Researcher: The target is the inner membrane protein YjjP from Gammaproteobacteria, possibly just one domain of it: MMMEQAYQRGVTRACVQTALLLLQHGAESTVVVQMAQRLGIALGVESVECALTANAVVITTLSNQHCITTVRKIPIKASICKW

The starting binder is this nanobody: QVQLQESGGGLVQAGGSLRLSCAASGNISSLIAMGWYRQAPGKERELVASIITREVTRYADSVKGRFTISRDNAKNTVYLQMNSLKPEDTAVYYCAALDIFGDIDSFPSASSYDYWGQGTQVTVSS

Computed backbone of the complex, before any changes:
């Protein structure tokens, strides 16, 4: 079944937001990557690739041969966002 | 600790509408998902609708097109708008929330959710 690109983009953003929240709470990089991947799979994408650099999180989801990538800057002193 | 408070349940005729609210308070900064589950007598809790971060909504097949989950960004409140209610929607409706440090491996099952409200009864008469 082909996943709507709008939905897949939403999943990709959810994964990156979760990764940022984990980093904000001091999670180790391996935990951040694993949890972002598990969330994406649970939401229906085929795979999630997560790259962490000093300054950014890069998440790519794959579904039905479509890759969607979201990049977010890691804030130096980000305020805690309301859910 | 996180506290969840449901409101909006009650008795309604088939075809009618109700809106449930769930207010979250406490240490809510680490929540990544909130949702509604329901449990009819003798049955397991089942997912009704969930919202993950601000990006993704999910619905049980039995409620698609009739129920809408939404979130108030200014408040820590999630709503379930229930339209075209049927007698089979009768259940106790529970608000649930998932923490980023919780058991995401079990997601989306009910066992993955860390916090639960007390429940609100919805009864749909024919």

How does it sit?

Modeller: All structures and binding outcomes here come from computation, not experiment. Numbering runs sequentially along each chain, without an antibody scheme. In CDR2, binder Ile52 and Val56 cover a patch including target Tyr7, Val11, Leu39 and Leu43, while Glu55 forms a salt bridge with target Arg13. In CDR3, Ile100 meets target Leu21 and Leu22, Ile104 lies against Met35 and Leu39, and Asp105 pairs with Arg38. CDR1 and framework Arg71 touch target Trp83.

Researcher: What does swapping aspartate 114 to glutamine, in CDR3, do to affinity?

Modeller: It raises predicted affinity, and this candidate becomes the template, the design later swaps build on. A negative charge goes, but neither residue steadily touches the target, so contacts don't explain the gain.

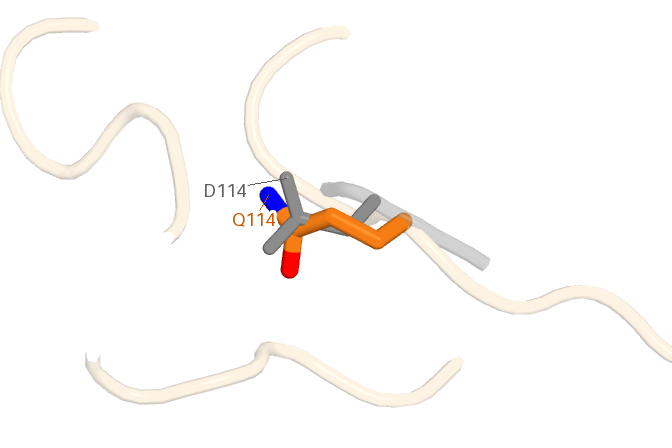
Aspartate 114 to glutamine, old side chain gray and new orange, with no target residue (blue in close-ups) near enough to draw. Only one of the repeated predictions is pictured each time, with dashes for its possible hydrogen bonds; the text counts only contacts that most of the models share.

Researcher: Is binding preserved with arginine 54 to lysine, glutamate 55 to arginine and isoleucine 100 to serine?

Modeller: No, predicted binding falls sharply, with no reliable pose. Binder Arg54 only grazes target Gln17. Arg55 could repel target Arg13, and Ser100 offers little to target Leu21 and Leu22, but the effects can't be separated.

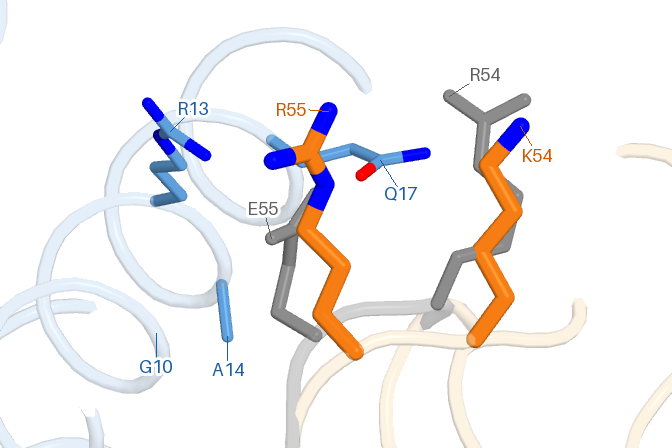
Glutamate 55 to arginine and arginine 54 to lysine, laid onto the earlier pose by target Gly10, Arg13, Ala14 and Gln17.

Researcher: Would serine 29 to valine, in CDR1, bind better or worse than the template?

Modeller: Worse, in the prediction. The serine skims target Leu21 and His25. Valine settles against His25, but binder Asp105 loses its packing on target Arg38, and Phe107 on Ala42. The added bulk may unseat CDR3.

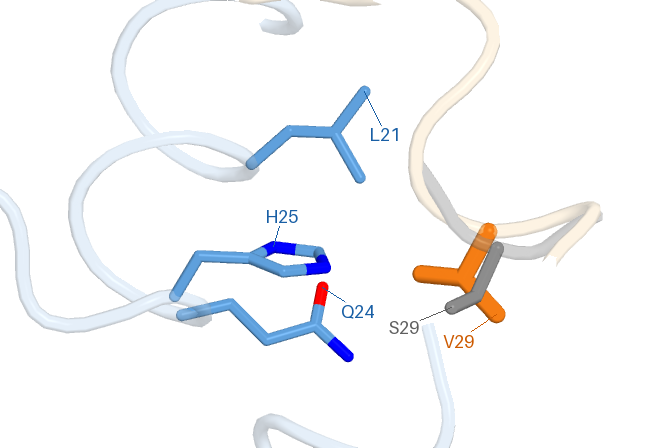
Serine 29 to valine, near target Leu21, Gln24 and His25.

Researcher: Tell me whether serine 29 to glycine with threonine 57 to asparagine gains or loses affinity.

Modeller: It loses much of its predicted affinity, and its placement becomes uncertain. Both original residues are peripheral, with CDR2's Thr57 just brushing target Tyr7, so contacts explain little. Glycine might loosen CDR1.

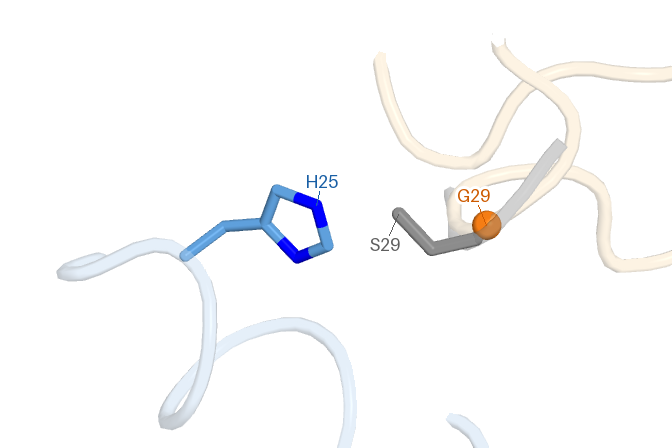
Serine 29 to glycine, near target His25.

Researcher: What happens with glutamate 55 to serine, isoleucine 100 to glycine and isoleucine 104 to serine?

Modeller: Predicted binding deteriorates badly, and no convincing pose emerges. The template's three side chains rest on target helices, Ile104 against Met35, Arg38 and Leu39. Shrinking them all probably removes too much packing.

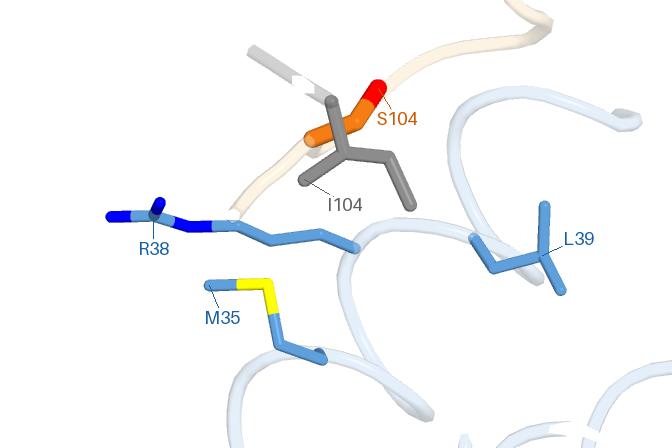
Isoleucine 104 to serine, laid onto the earlier pose by target Met35, Arg38 and Leu39.

Researcher: What do serine 30 to threonine, threonine 57 to arginine and aspartate 105 to leucine do to affinity?

Modeller: They lower predicted affinity greatly, leaving the pose unresolved. In the template, CDR1's Ser30 touches target His25 and Asp105 pairs with target Arg38. Leucine cannot make that salt bridge, a plausible cost, though it isn't tested alone.

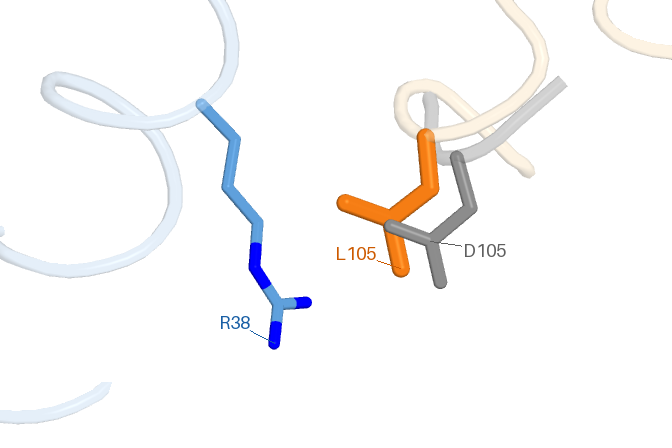
Aspartate 105 to leucine, near target Arg38.

Researcher: Is binding preserved with serine 30 to glutamine, threonine 53 to tryptophan and arginine 54 to asparagine?

Modeller: No, it's predicted to be far weaker, without a dependable pose. Binder Thr53 fits against target Ala14 and Gln17, where tryptophan's large rings may lack room. The other swaps could contribute too.

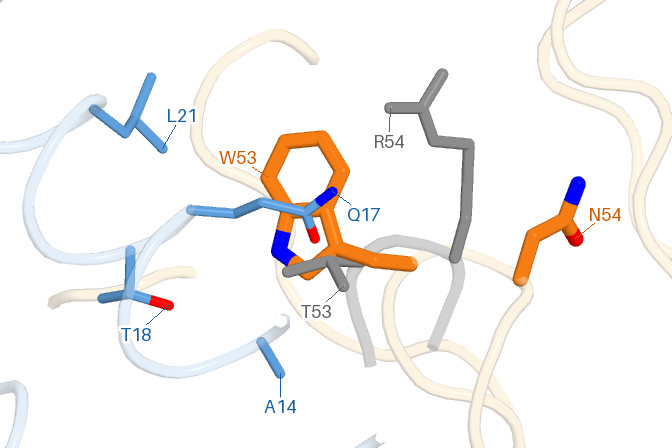
Threonine 53 to tryptophan and arginine 54 to asparagine, near target Ala14, Gln17, Thr18 and Leu21.

Researcher: Would glutamate 55 to isoleucine bind better or worse than the template?

Modeller: Worse, by prediction. Isoleucine keeps the contacts with target Gly10 and Arg13 but drops Ala14. It also removes a negative charge beside that arginine, which hydrophobic packing apparently can't replace.

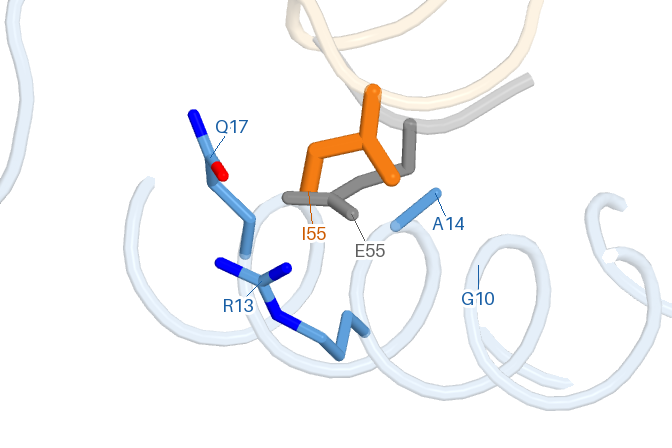
Glutamate 55 to isoleucine, near target Gly10, Arg13, Ala14 and Gln17.

Researcher: Does isoleucine 100 to asparagine gain or lose affinity?

Modeller: It loses heavily in the model, with no trustworthy pose. The isoleucine covers target Thr18, Leu21 and Leu22, a mostly greasy surface with few partners for a polar amide. This lone swap suggests that replacing Ile100 also hurt the earlier serine and glycine candidates.

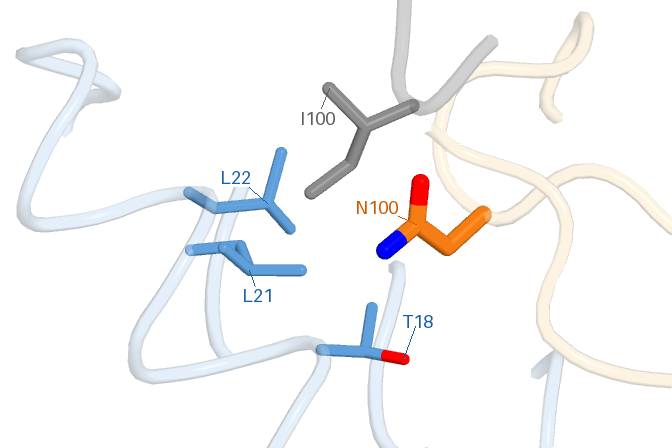
Isoleucine 100 to asparagine, near target Thr18, Leu21 and Leu22.

Researcher: What happens with threonine 53 to asparagine and arginine 54 to glutamate?

Modeller: Predicted binding improves, making this the template. Asn53 keeps threonine's packing on target Ala14 and Gln17, and adds hydrogen bonds to Thr18 and the Ala14 backbone. Glu54 makes no lasting contact. The new bonds may help, but so might the charge reversal.

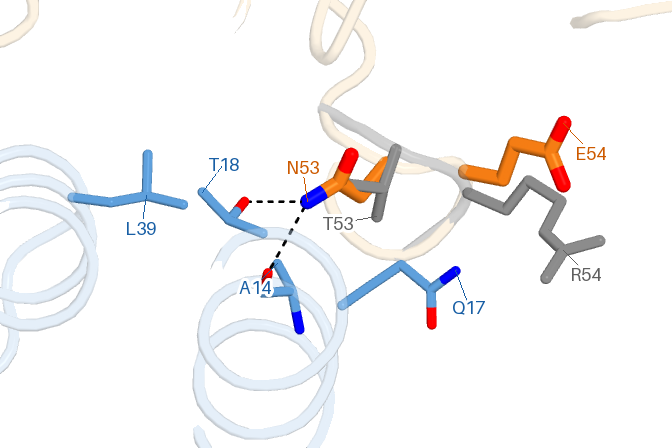
Threonine 53 to asparagine and arginine 54 to glutamate, near target Ala14, Gln17, Thr18 and Leu39.

Researcher: What do serine 30 to tyrosine and isoleucine 52 to aspartate do to affinity?

Modeller: They cut predicted affinity steeply, and no firm pose remains. Aspartate would put a charge against target Leu39 and Leu43, where Ile52 sits, and tyrosine might crowd target His25. Either could be responsible.

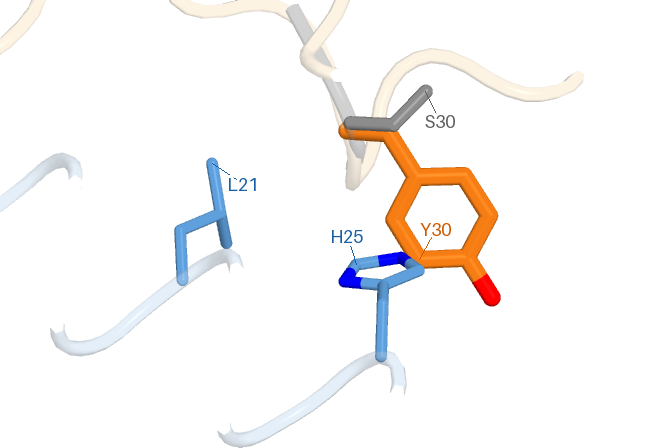
Serine 30 to tyrosine, laid onto the earlier pose by target Leu21 and His25.

Researcher: Is binding preserved with leucine 31 to aspartate in CDR1 and glycine 102 to arginine in CDR3?

Modeller: No, modelled binding is much reduced and the pose is uncertain. Leu31 only grazes target Leu21, and Gly102 target Met35. Charges near those hydrophobic residues may be costly, or the loop may need glycine's flexibility.

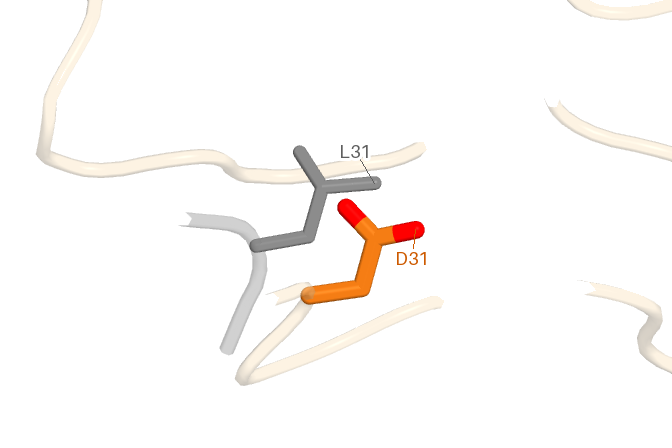
Leucine 31 to aspartate, laid onto the earlier pose, with no target residue near enough to draw.

Researcher: Would glutamate 55 to aspartate, isoleucine 100 to leucine and aspartate 105 to threonine bind better or worse?

Modeller: Worse than the template, the model predicts. Leu100 still covers target Leu21 and Leu22. The shorter Asp55 keeps the template's salt bridge to target Arg13 but loses its packing, while Thr105 touches target Arg38 without a salt bridge. Binder Asn53 also loses both hydrogen bonds, so blame is hard to assign.

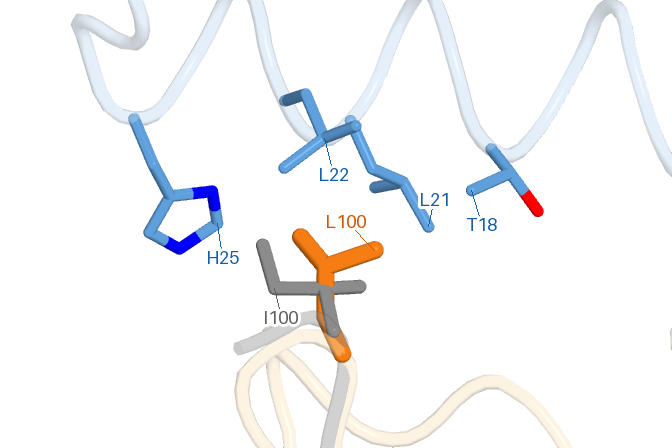
Isoleucine 100 to leucine, near target Thr18, Leu21, Leu22 and His25.

Researcher: Tell me whether valine 56 to glutamate, in CDR2, gains or loses affinity.

Modeller: It suffers a large predicted loss and finds no reliable pose. Valine nestles among target Tyr7, Gly10, Val11 and Leu43. Burying a charge in that largely nonpolar pocket is probably too costly.

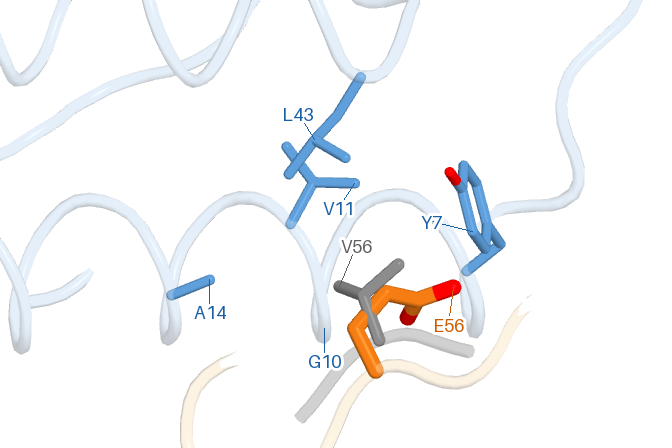
Valine 56 to glutamate, near target Tyr7, Gly10, Val11, Ala14 and Leu43.

Researcher: What happens with threonine 57 to arginine alone?

Modeller: Predicted binding stays about level, and the template is unchanged. Both side chains merely brush target Tyr7, though binder Glu55 gains packing and a hydrogen bond with target Gln17. That suggests the earlier candidate with Arg57 suffered from its swaps at 30 or 105.

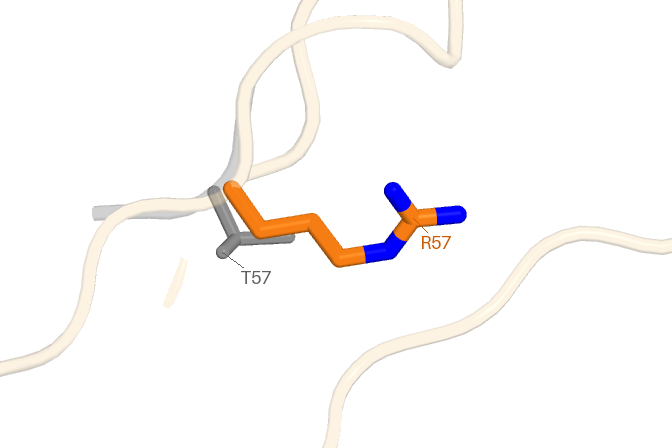
Threonine 57 to arginine, with no target residue near enough to draw.

Researcher: What do serine 30 to threonine, leucine 31 to phenylalanine and valine 56 to methionine do to affinity?

Modeller: They lower predicted affinity. Thr30 still meets target His25, Phe31 has no stable contact, and Met56 loses target Leu43. Binder Arg58 also loses a hydrogen bond to the target's Ala42 backbone. Methionine may fit the pocket poorly, though it isn't isolated.

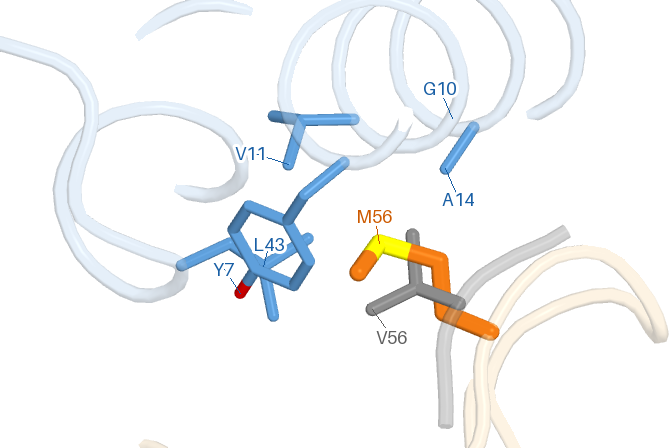
Valine 56 to methionine, near target Tyr7, Gly10, Val11, Ala14 and Leu43.

Researcher: Is binding preserved with isoleucine 52 to alanine, threonine 57 to isoleucine and, in CDR3, alanine 110 to glutamate?

Modeller: Preserved and improved, in the prediction, so this becomes the template. Ala52 keeps target Leu43 but gives up Leu39, Ile57 skims Tyr7, and position 110 stays clear of the target. The pose shifts: binder Ile32 gains target Leu39, Arg58 gains Tyr7 and Leu98 gains Met35, while Asn53 leaves Ala14 and Gln17. The smaller alanine may allow this reseating, but no single swap can take credit.

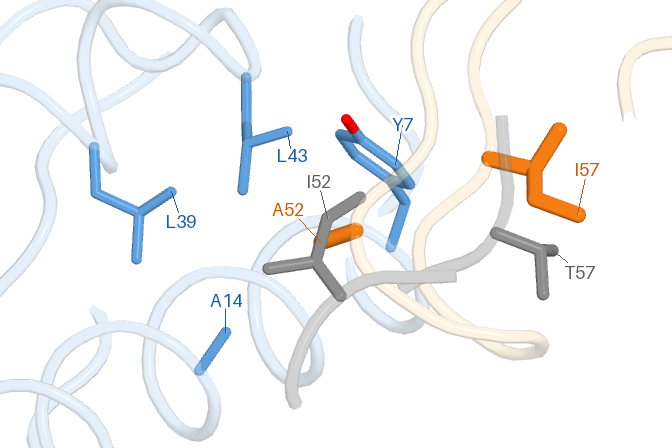
Isoleucine 52 to alanine and threonine 57 to isoleucine, near target Tyr7, Ala14, Leu39 and Leu43.

Researcher: Would valine 56 to asparagine bind better or worse than the template?

Modeller: Far worse, by prediction. Asparagine keeps target Tyr7 and Gly10 but loses Val11 and Leu43. Binder Leu98 also comes off target Met35, and Ile100 off Leu22. Even an uncharged polar group seems ill suited to this pocket.

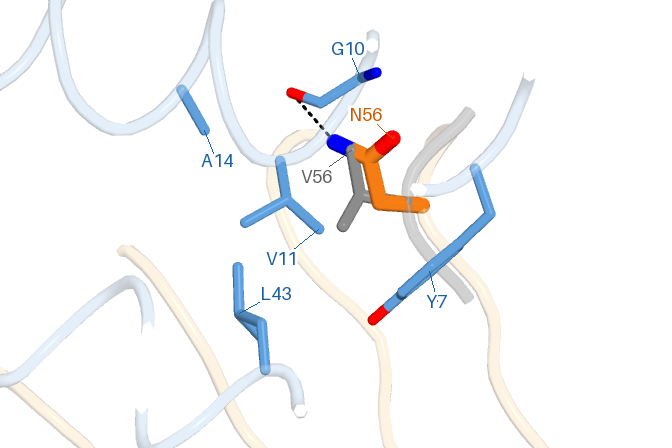
Valine 56 to asparagine, near target Tyr7, Gly10, Val11, Ala14 and Leu43.

Researcher: Which design is best overall?

Modeller: The template carrying Ala52, Asn53, Glu54, Ile57, Glu110 and Gln114. It is predicted to bind far better than the start, with a confidently modelled interface: QVQLQESGGGLVQAGGSLRLSCAASGNISSLIAMGWYRQAPGKERELVASIANEEVIRYADSVKGRFTISRDNAKNTVYLQMNSLKPEDTAVYYCAALDIFGDIDSFPSESSYQYWGQGTQVTVSS

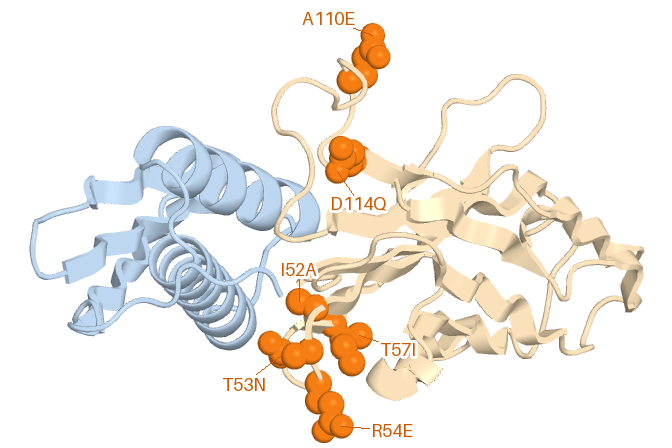
The final complex, target pale blue and binder pale orange, with side chains that differ from the start as orange spheres.

Researcher: What does this target want from a binder?

Modeller: The predictions favor hydrophobic cover over its helices. Binder position 56 suits a compact nonpolar side chain, valine, among target Tyr7, Val11 and Leu43. Position 100 suits an aliphatic one, isoleucine, against Thr18, Leu21 and Leu22. Binder Ile32, Leu98, Ile104 and Phe107 surround target Met35, Phe101 meets Leu22 and His25, and alanine suffices at 52 beside Leu43.

They also favor glutamate at 55, paired with target Arg13. Binder Asn53 and Asp105 matter less clearly, since neither is among the final contacts. Above all, the predictions argue against polar or charged residues at 56 and 100, and, less firmly, against a charge at 52 or extra bulk at 29 and 53.